# Editing a minibinder against an HxlR family regulator

The starting design is a 77-residue minibinder that lays two helices against its target, an HxlR family transcriptional regulator from Bacteroidota.

Target: MEIEELSTEQKIKHVQDTLFVMSGKWELPVLIAINAGNIRFKDLQRSVPNITTKVLSKELKDLEINKLVVRTIYNTSPVSIEYRVSPYCKSLKPLVDEMIKWGYNHRIEISK

Starting design: MENERIDRAIRRTYRQIARVDRQIDRVFRRLQAVEDEDPENAEEILRLVFRLDILLDRLYRLKRRLVRLQLRRFFNN

This is the structural model for those sequences.
């Protein structure tokens, strides 16, 4: 798609889509934990402080729907389920880096 | 009238979310119990995993619908 100047309405829509995915308490901590090698549910529960099992289930599904996490089910005995960050998830890094930079400068600004 | 219709849709969506959330609780507790008591029962575990998957997908879609309705309500004159 060629890059064209978006209308104000389109810009707002795209920002809202981004915030819908990224504004929660748990999305980034869960992604970071998966990327660090915690690929099974109980490993994730243990590695993300204070997350409940119900909340973790919901967050993992949300991340899967948004194609940030891939779930693989192995029909073994017992059944094995693994979660991994997707290749598409890498596209979030520049966004997260900019959020960190802005947040750092913002805290300095409001402390003056 | 438009605002009244939006308000009814919001209340209905909240009720649907609450109902799905309770279903998720029940299925999740059963899955944990089967994993603790009979972890080699792959058939039952997979059945529960797939049911939980359907419910969680529905919950996500309901939450997205709720956000869209709330935004429409906020911007409606």
């Amino acid at each position: 798609m060629e890059i064209e100047e978006l209308s104000t309405e389109q810009k707002i829509k795209h920002v809202q889509d981004t915030l819908f995915v990224m504004s929660g308490k748990w999305e980034l901590p869960v992604l970071i934990a998966i990327n660090a090698g915690n690929i099974r549910f109980k490993d994730l529960q243990r590695s993300v402080p204070n997350i409940t099992t119900k909340v973790l289930s919901k967050e993992l599904k949300d991340l899967e729907i948004n194609k940030l996490v891939v779930r693989t089910i192995y029909n073994t005995s017992p059944v094995s389920i693994e979660y991994r960050v997707s290749p598409y998830c890498k596209s979030l890094k520049p966004l997260v880096d900019e959020m960190i930079k802005w947040g750092y400068n913002h805290r300095i600004e409001i402390s003056k | 009238m438009e605002n009244e219709r939006i308000d009814r849709a919001i209340r209905r969506t909240y009720r649907q979310i609450a109902r799905v959330d309770r279903q998720i609780d029940r299925v999740f507790r059963r899955l944990q119990a089967v994993e603790d008591e009979d972890p080699e029962n792959a058939e039952e575990i997979l059945r529960l995993v797939f049911r939980l998957d359907i419910l969680l997908d529905r919950l996500y879609r309901l939450k997205r619908r709720l956000v869209r309705l709330q935004l429409r309500r906020f911007f409606n004159n």

Binder helix 1 meets the target around T53, K54, S57 and K58. Helix 2 makes the longer contact, running from the target's V79 loop past R71, K61 and I65 to F20 and Q16. All structures and binding outcomes here are computer predictions, not measurements. Each variant is built on, and compared with, the best design so far, called the incumbent.

## L46K

Binder L46, in helix 2, rests against target V79. L46K is flagged for a predicted affinity loss. The model cannot place the variant reliably, perhaps because a charged lysine makes a poor partner for valine.

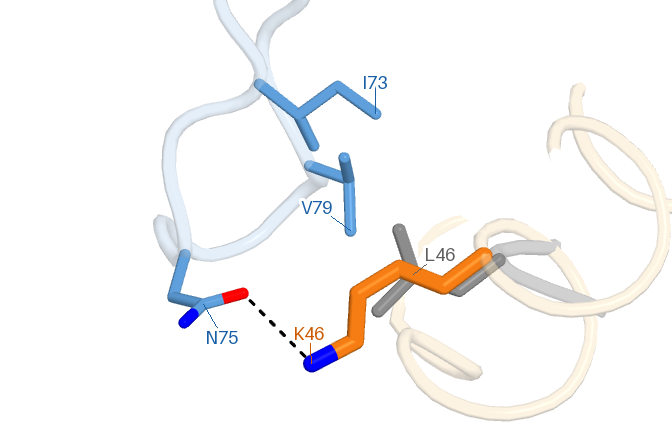
L46K near target I73, N75 and V79, with the old side chain gray, the new one orange and target residues blue. Here and below, any dashes link polar atoms that lie close in one sampled model; a bond that most other predictions lack is treated as absent in the text.

## Y60T

Binder Y60, in helix 2, packs against target F20, D62 and I65 and hydrogen-bonds to N66. With Y60T, the binder is predicted to bind more loosely. Its pose is uncertain, but threonine is probably too short to span those partners.

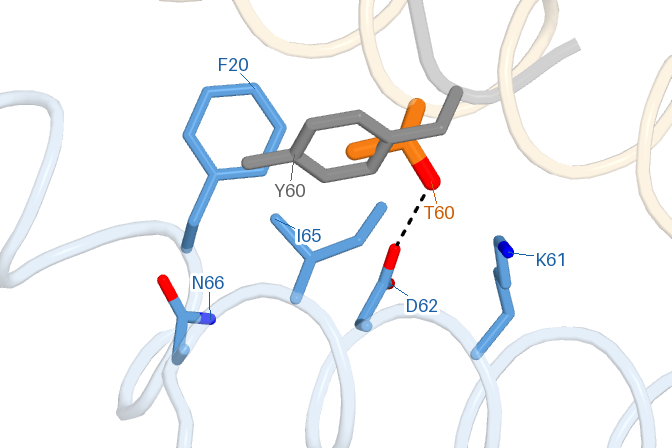
Y60T near target F20, K61, D62, I65 and N66.

## D53S

Binder D53, in helix 2, forms salt bridges with target K61 and R71, close to the acidic E64. After D53S, the modelled hold is looser than the incumbent's. No dependable pose emerges. Losing the bridges likely costs more than escaping E64 gains.

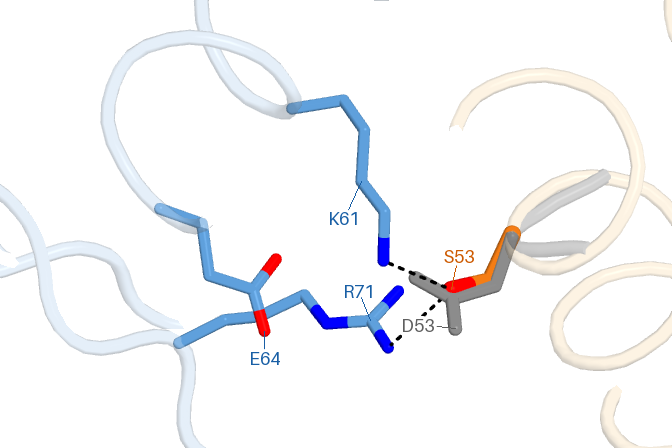
D53S near target K61, E64 and R71.

## F28W/L56K

Binder F28, in helix 1, lies against target T53 and S57, while L56, in helix 2, meets target S57, K58 and K61. In this variant, predicted recognition is poorer. The docking is unresolved. Tryptophan may crowd its site, or the new lysine may repel the target's lysines.

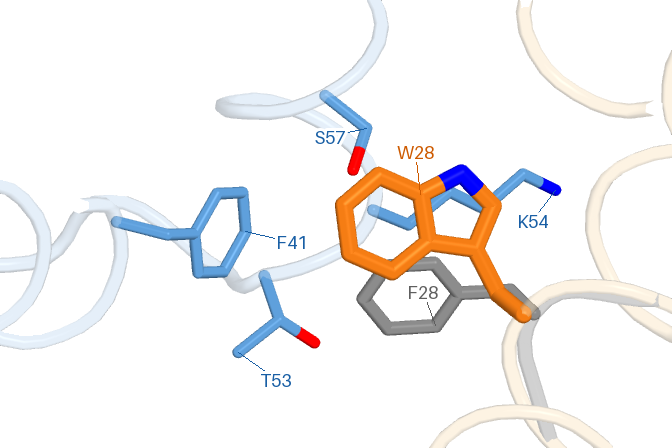
F28W, with the variant laid onto the earlier pose, near target F41, T53, K54 and S57.

## D53E/L56Y

These edits lengthen the acid bridging target K61 and R71 and enlarge the leucine against target S57, K58 and K61. The pair is flagged for a predicted affinity loss. No reliable placement results, and either larger side chain could disturb the fit around K61.

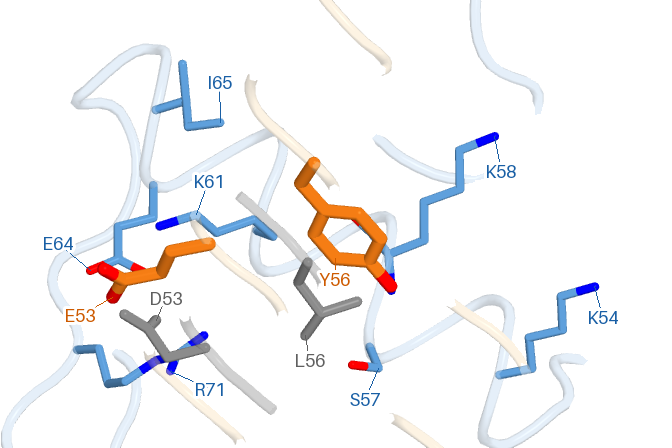
D53E/L56Y near target K54, S57, K58, K61, E64, I65 and R71.

## Y60M/K63F

Binder Y60 spans target F20, D62, I65 and N66, while K63, further along helix 2, only grazes target F20 and K58. Binding is predicted to be looser with Y60M/K63F. The pose is unclear. Methionine lacks tyrosine's ring and hydroxyl, though the phenylalanine could also be responsible.

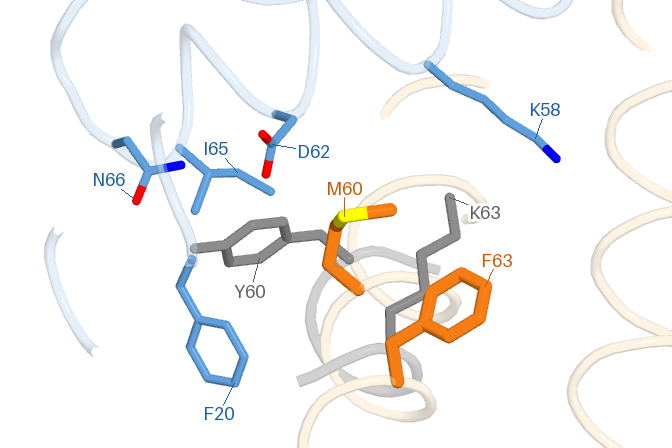
Y60M/K63F near target F20, K58, D62, I65 and N66.

## L56A

This edit trims the binder leucine lying against target S57, K58 and K61. After L56A, the binder is expected to hold on more loosely. The model settles on no clear pose. Leucine probably covers the lysines' hydrocarbon stems, which alanine cannot reach.

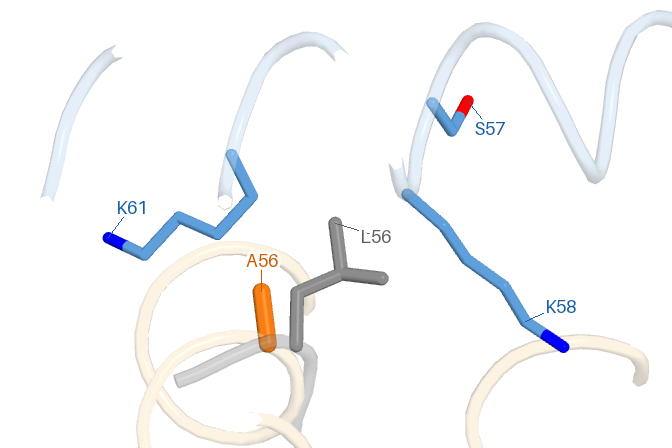
L56A, with the variant laid onto the earlier pose, near target S57, K58 and K61.

## D21S

Binder D21, in helix 1, forms salt bridges with target K54 and K58. In the D21S variant, computed recognition is poorer. Its placement is uncertain, plausibly because neutral serine cannot replace the attraction to this basic patch.

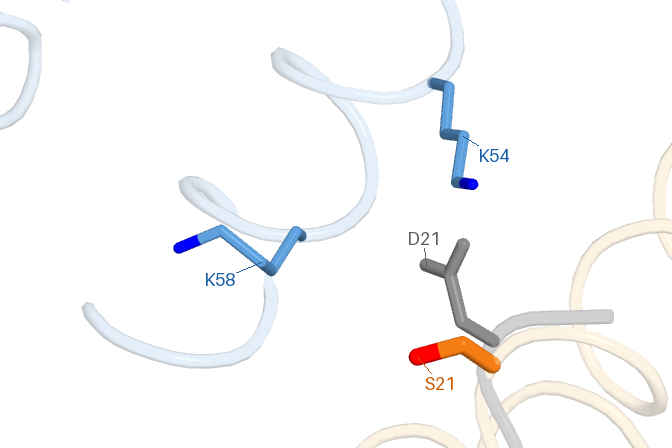
D21S near target K54 and K58.

## L56S/Y60N

Small polar residues replace binder L56, against target S57, K58 and K61, and Y60, against target F20, D62, I65 and N66. The flag is for a predicted affinity loss. No trustworthy pose appears. Both edits remove packing surface, so either could account for it.

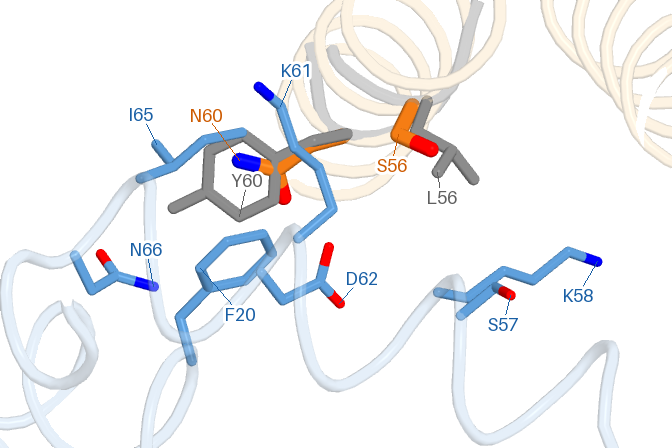
L56S/Y60N, with the variant laid onto the earlier pose, near target F20, S57, K58, K61, D62, I65 and N66.

## D57M

Binder D57, in helix 2, only brushes target K61 and I65. With D57M, the binder is predicted to bind more tightly, and this becomes the incumbent. M57 packs against target I65, which likely prefers a nonpolar neighbor to a carboxylate. Binder Q32 also gains a hydrogen bond to target T53, and binder D53 no longer sits close to target E64.

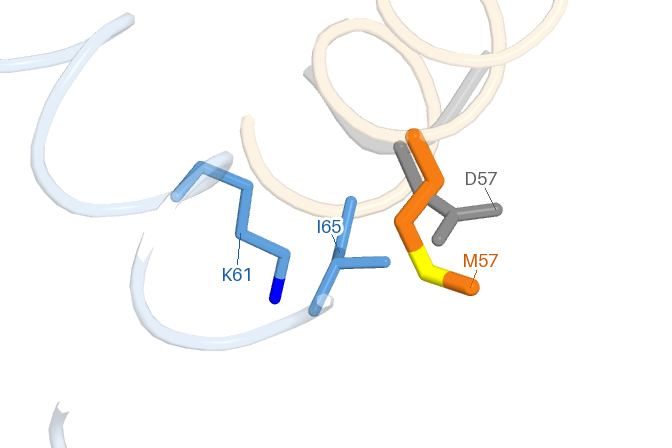
D57M near target K61 and I65.

## A42W

Binder A42, in helix 2, makes glancing contact with target T76 and V79. After A42W, the predicted hold is far looser than the incumbent's. The variant has no reliable pose, and there may be no room for tryptophan beside this loop.

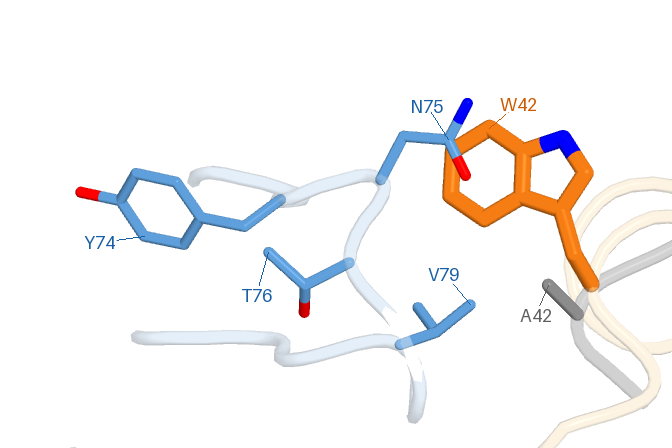
A42W near target Y74, N75, T76 and V79.

## L71N

Binder L71, late in helix 2, leans on target Q16. In the L71N variant, predicted recognition is better, so the edit joins D57M in the incumbent. N71 hydrogen-bonds to Q16, suggesting that an amide suits this polar edge better than leucine does. The bond from binder Q32 to target T53 disappears.

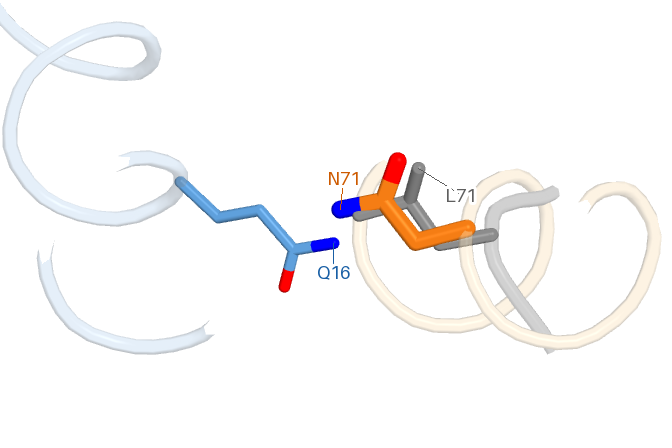
L71N near target Q16.

## A42Y/Y60R

Binder A42 skims target N75, T76 and V79, while Y60 lies against target F20, D62, I65 and N66. A42Y/Y60R is flagged for a large predicted affinity loss. The docking is uncertain. Bulk at 42 and loss of the ring at 60 are both plausible causes.

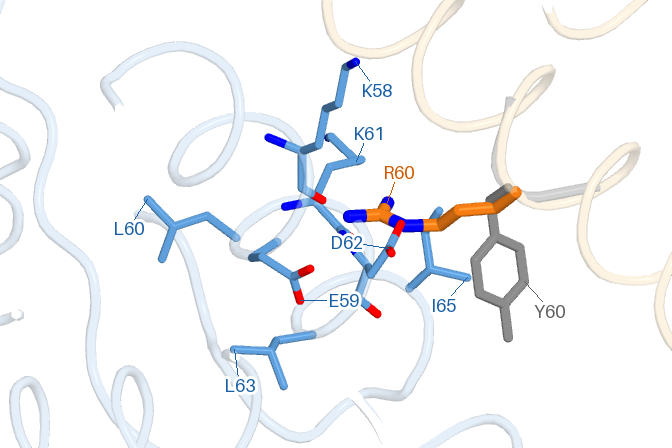
Y60R, with the variant laid onto the earlier pose, near target K58, E59, L60, K61, D62, L63 and I65.

## D21S revisited

In the present incumbent, binder D21 forms a salt bridge with target K58. With D21S, binding is predicted to be looser. S21 makes no lasting target contact, while binder K63 loses its bridge to target D62 and sits near the like-charged K58. The basic patch appears to need its acidic partner.

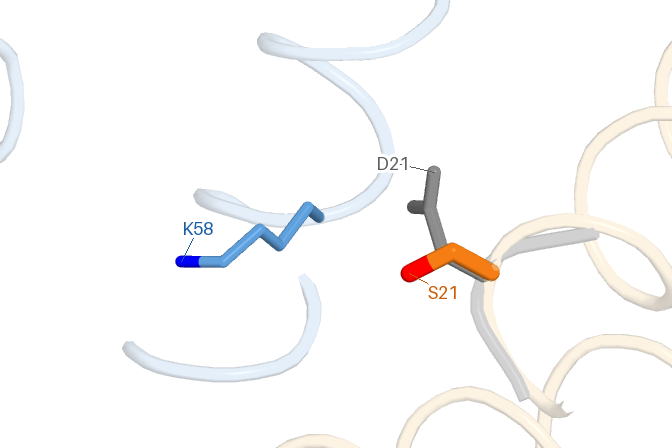
D21S near target K58.

## L56I

Binder L56 now packs against target K58 and K61. After L56I, the modelled hold is looser than the incumbent's. I56 keeps those partners and binder L46 gains target I73, but binder I45 leaves target V79 and binder K63 loses its bridge to target D62. Isoleucine's branch near the backbone may shift how the helix sits.

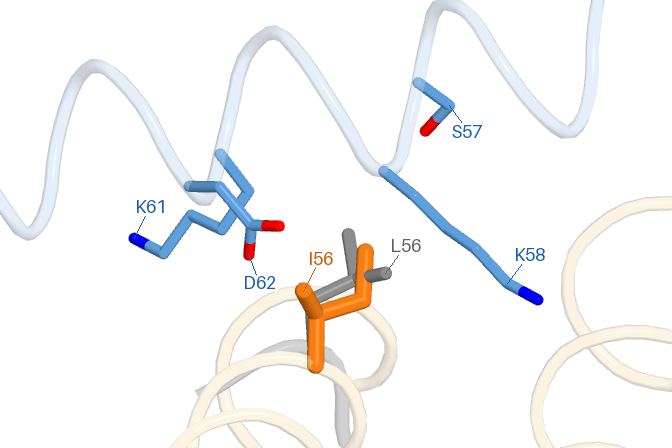
L56I near target S57, K58, K61 and D62.

## D53E

Binder D53 packs against target K61 and forms salt bridges with it and R71. In the D53E variant, predicted recognition is far poorer. No credible pose is found. Since the charge is unchanged, the extra carbon probably misplaces the carboxylate.

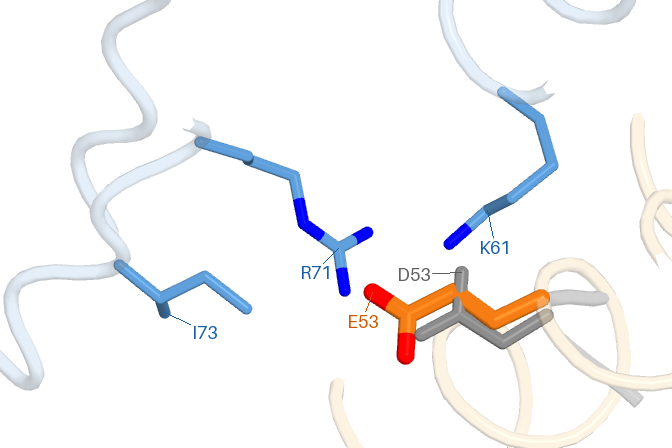
D53E, with the variant laid onto the earlier pose, near target K61, R71 and I73.

## A42S/R64K

Binder A42 lightly touches target N75, T76 and V79, while R64, in helix 2, bridges to target D17 and packs against F20. The flag is for little change in predicted affinity, and the incumbent stays. S42 hydrogen-bonds to the backbone of target T76, and K64 keeps F20 but loses D17. Binder E40 and I45 also come away from target S77 and V79, respectively. Gains and losses may cancel.

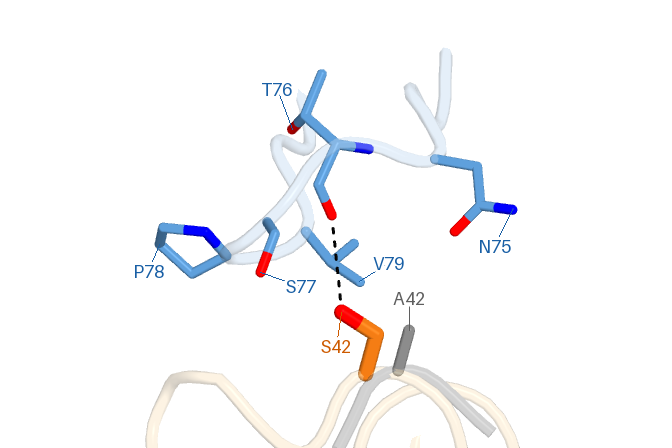
A42S near target N75, T76, S77, P78 and V79.

## F28L/K63E

Binder F28 lies against target T53, K54 and S57, and binder K63 bridges to target D62. With F28L/K63E, predicted binding is tighter, and both edits enter the incumbent. L28 keeps only target K54, while E63 bridges to target K58 despite the nearby acidic D62. Binder I24 and L56 gain packing against target K54 and S57, respectively, and binder D21 gives up K58. The smaller leucine may let the helices settle, or the charge reversal may suit the basic patch; neither edit is tested alone.

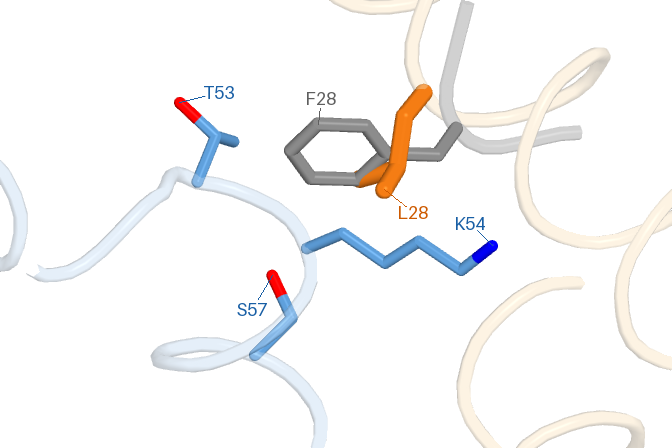
F28L near target T53, K54 and S57.

## Y14Q

Binder Y14, in helix 1, has no persistent contact with the target. After Y14Q, the binder is expected to hold on about as tightly as the incumbent, which is retained. Q14 makes no lasting contact either, so the position probably lies outside the interface.

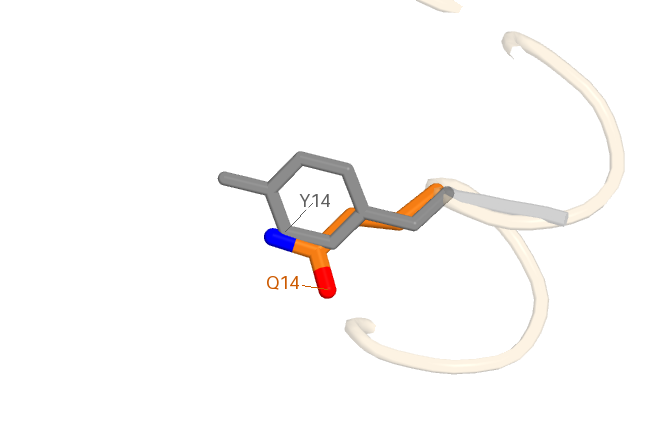
Y14Q, with no target residue close enough to be drawn.

## The resulting design

The best design overall carries F28L/D57M/K63E/L71N. It is predicted to bind far better than the start, with a confidently modelled interface.

Final design: MENERIDRAIRRTYRQIARVDRQIDRVLRRLQAVEDEDPENAEEILRLVFRLDILLMRLYRLERRLVRLQNRRFFNN

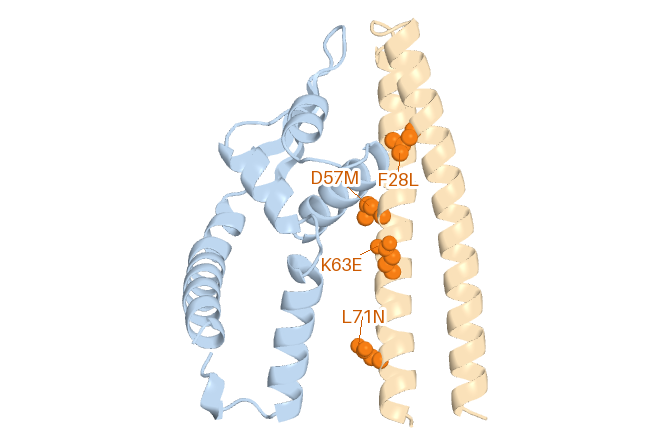
The whole final complex, with the target pale blue, the binder pale orange and side chains that differ from the start as orange spheres.

## What this target wants

The predictions favor acids facing the target's basic residues: binder D21 and D25 at K54, E63 at K58, and D53 between K61 and R71. Position 53 appears to need aspartate's length as well as its charge.

They also favor well-fitted packing, with binder L56 across target S57, K58 and K61, and L46 against target V79. Binder Y60 spans target F20, D62 and I65 and hydrogen-bonds to N66, and every variant replacing it fares worse. Binder I24, L28, I45, L59, R64 and V67 add further packing. Methionine at 57 and asparagine at 71 each help when introduced, although their contacts are not among the final model's steady ones, so those explanations remain tentative.

The predictions argue against large aromatics at binder position 42, lysine at 46, removing the acids at 21 or 53, and even a swap to isoleucine at 56.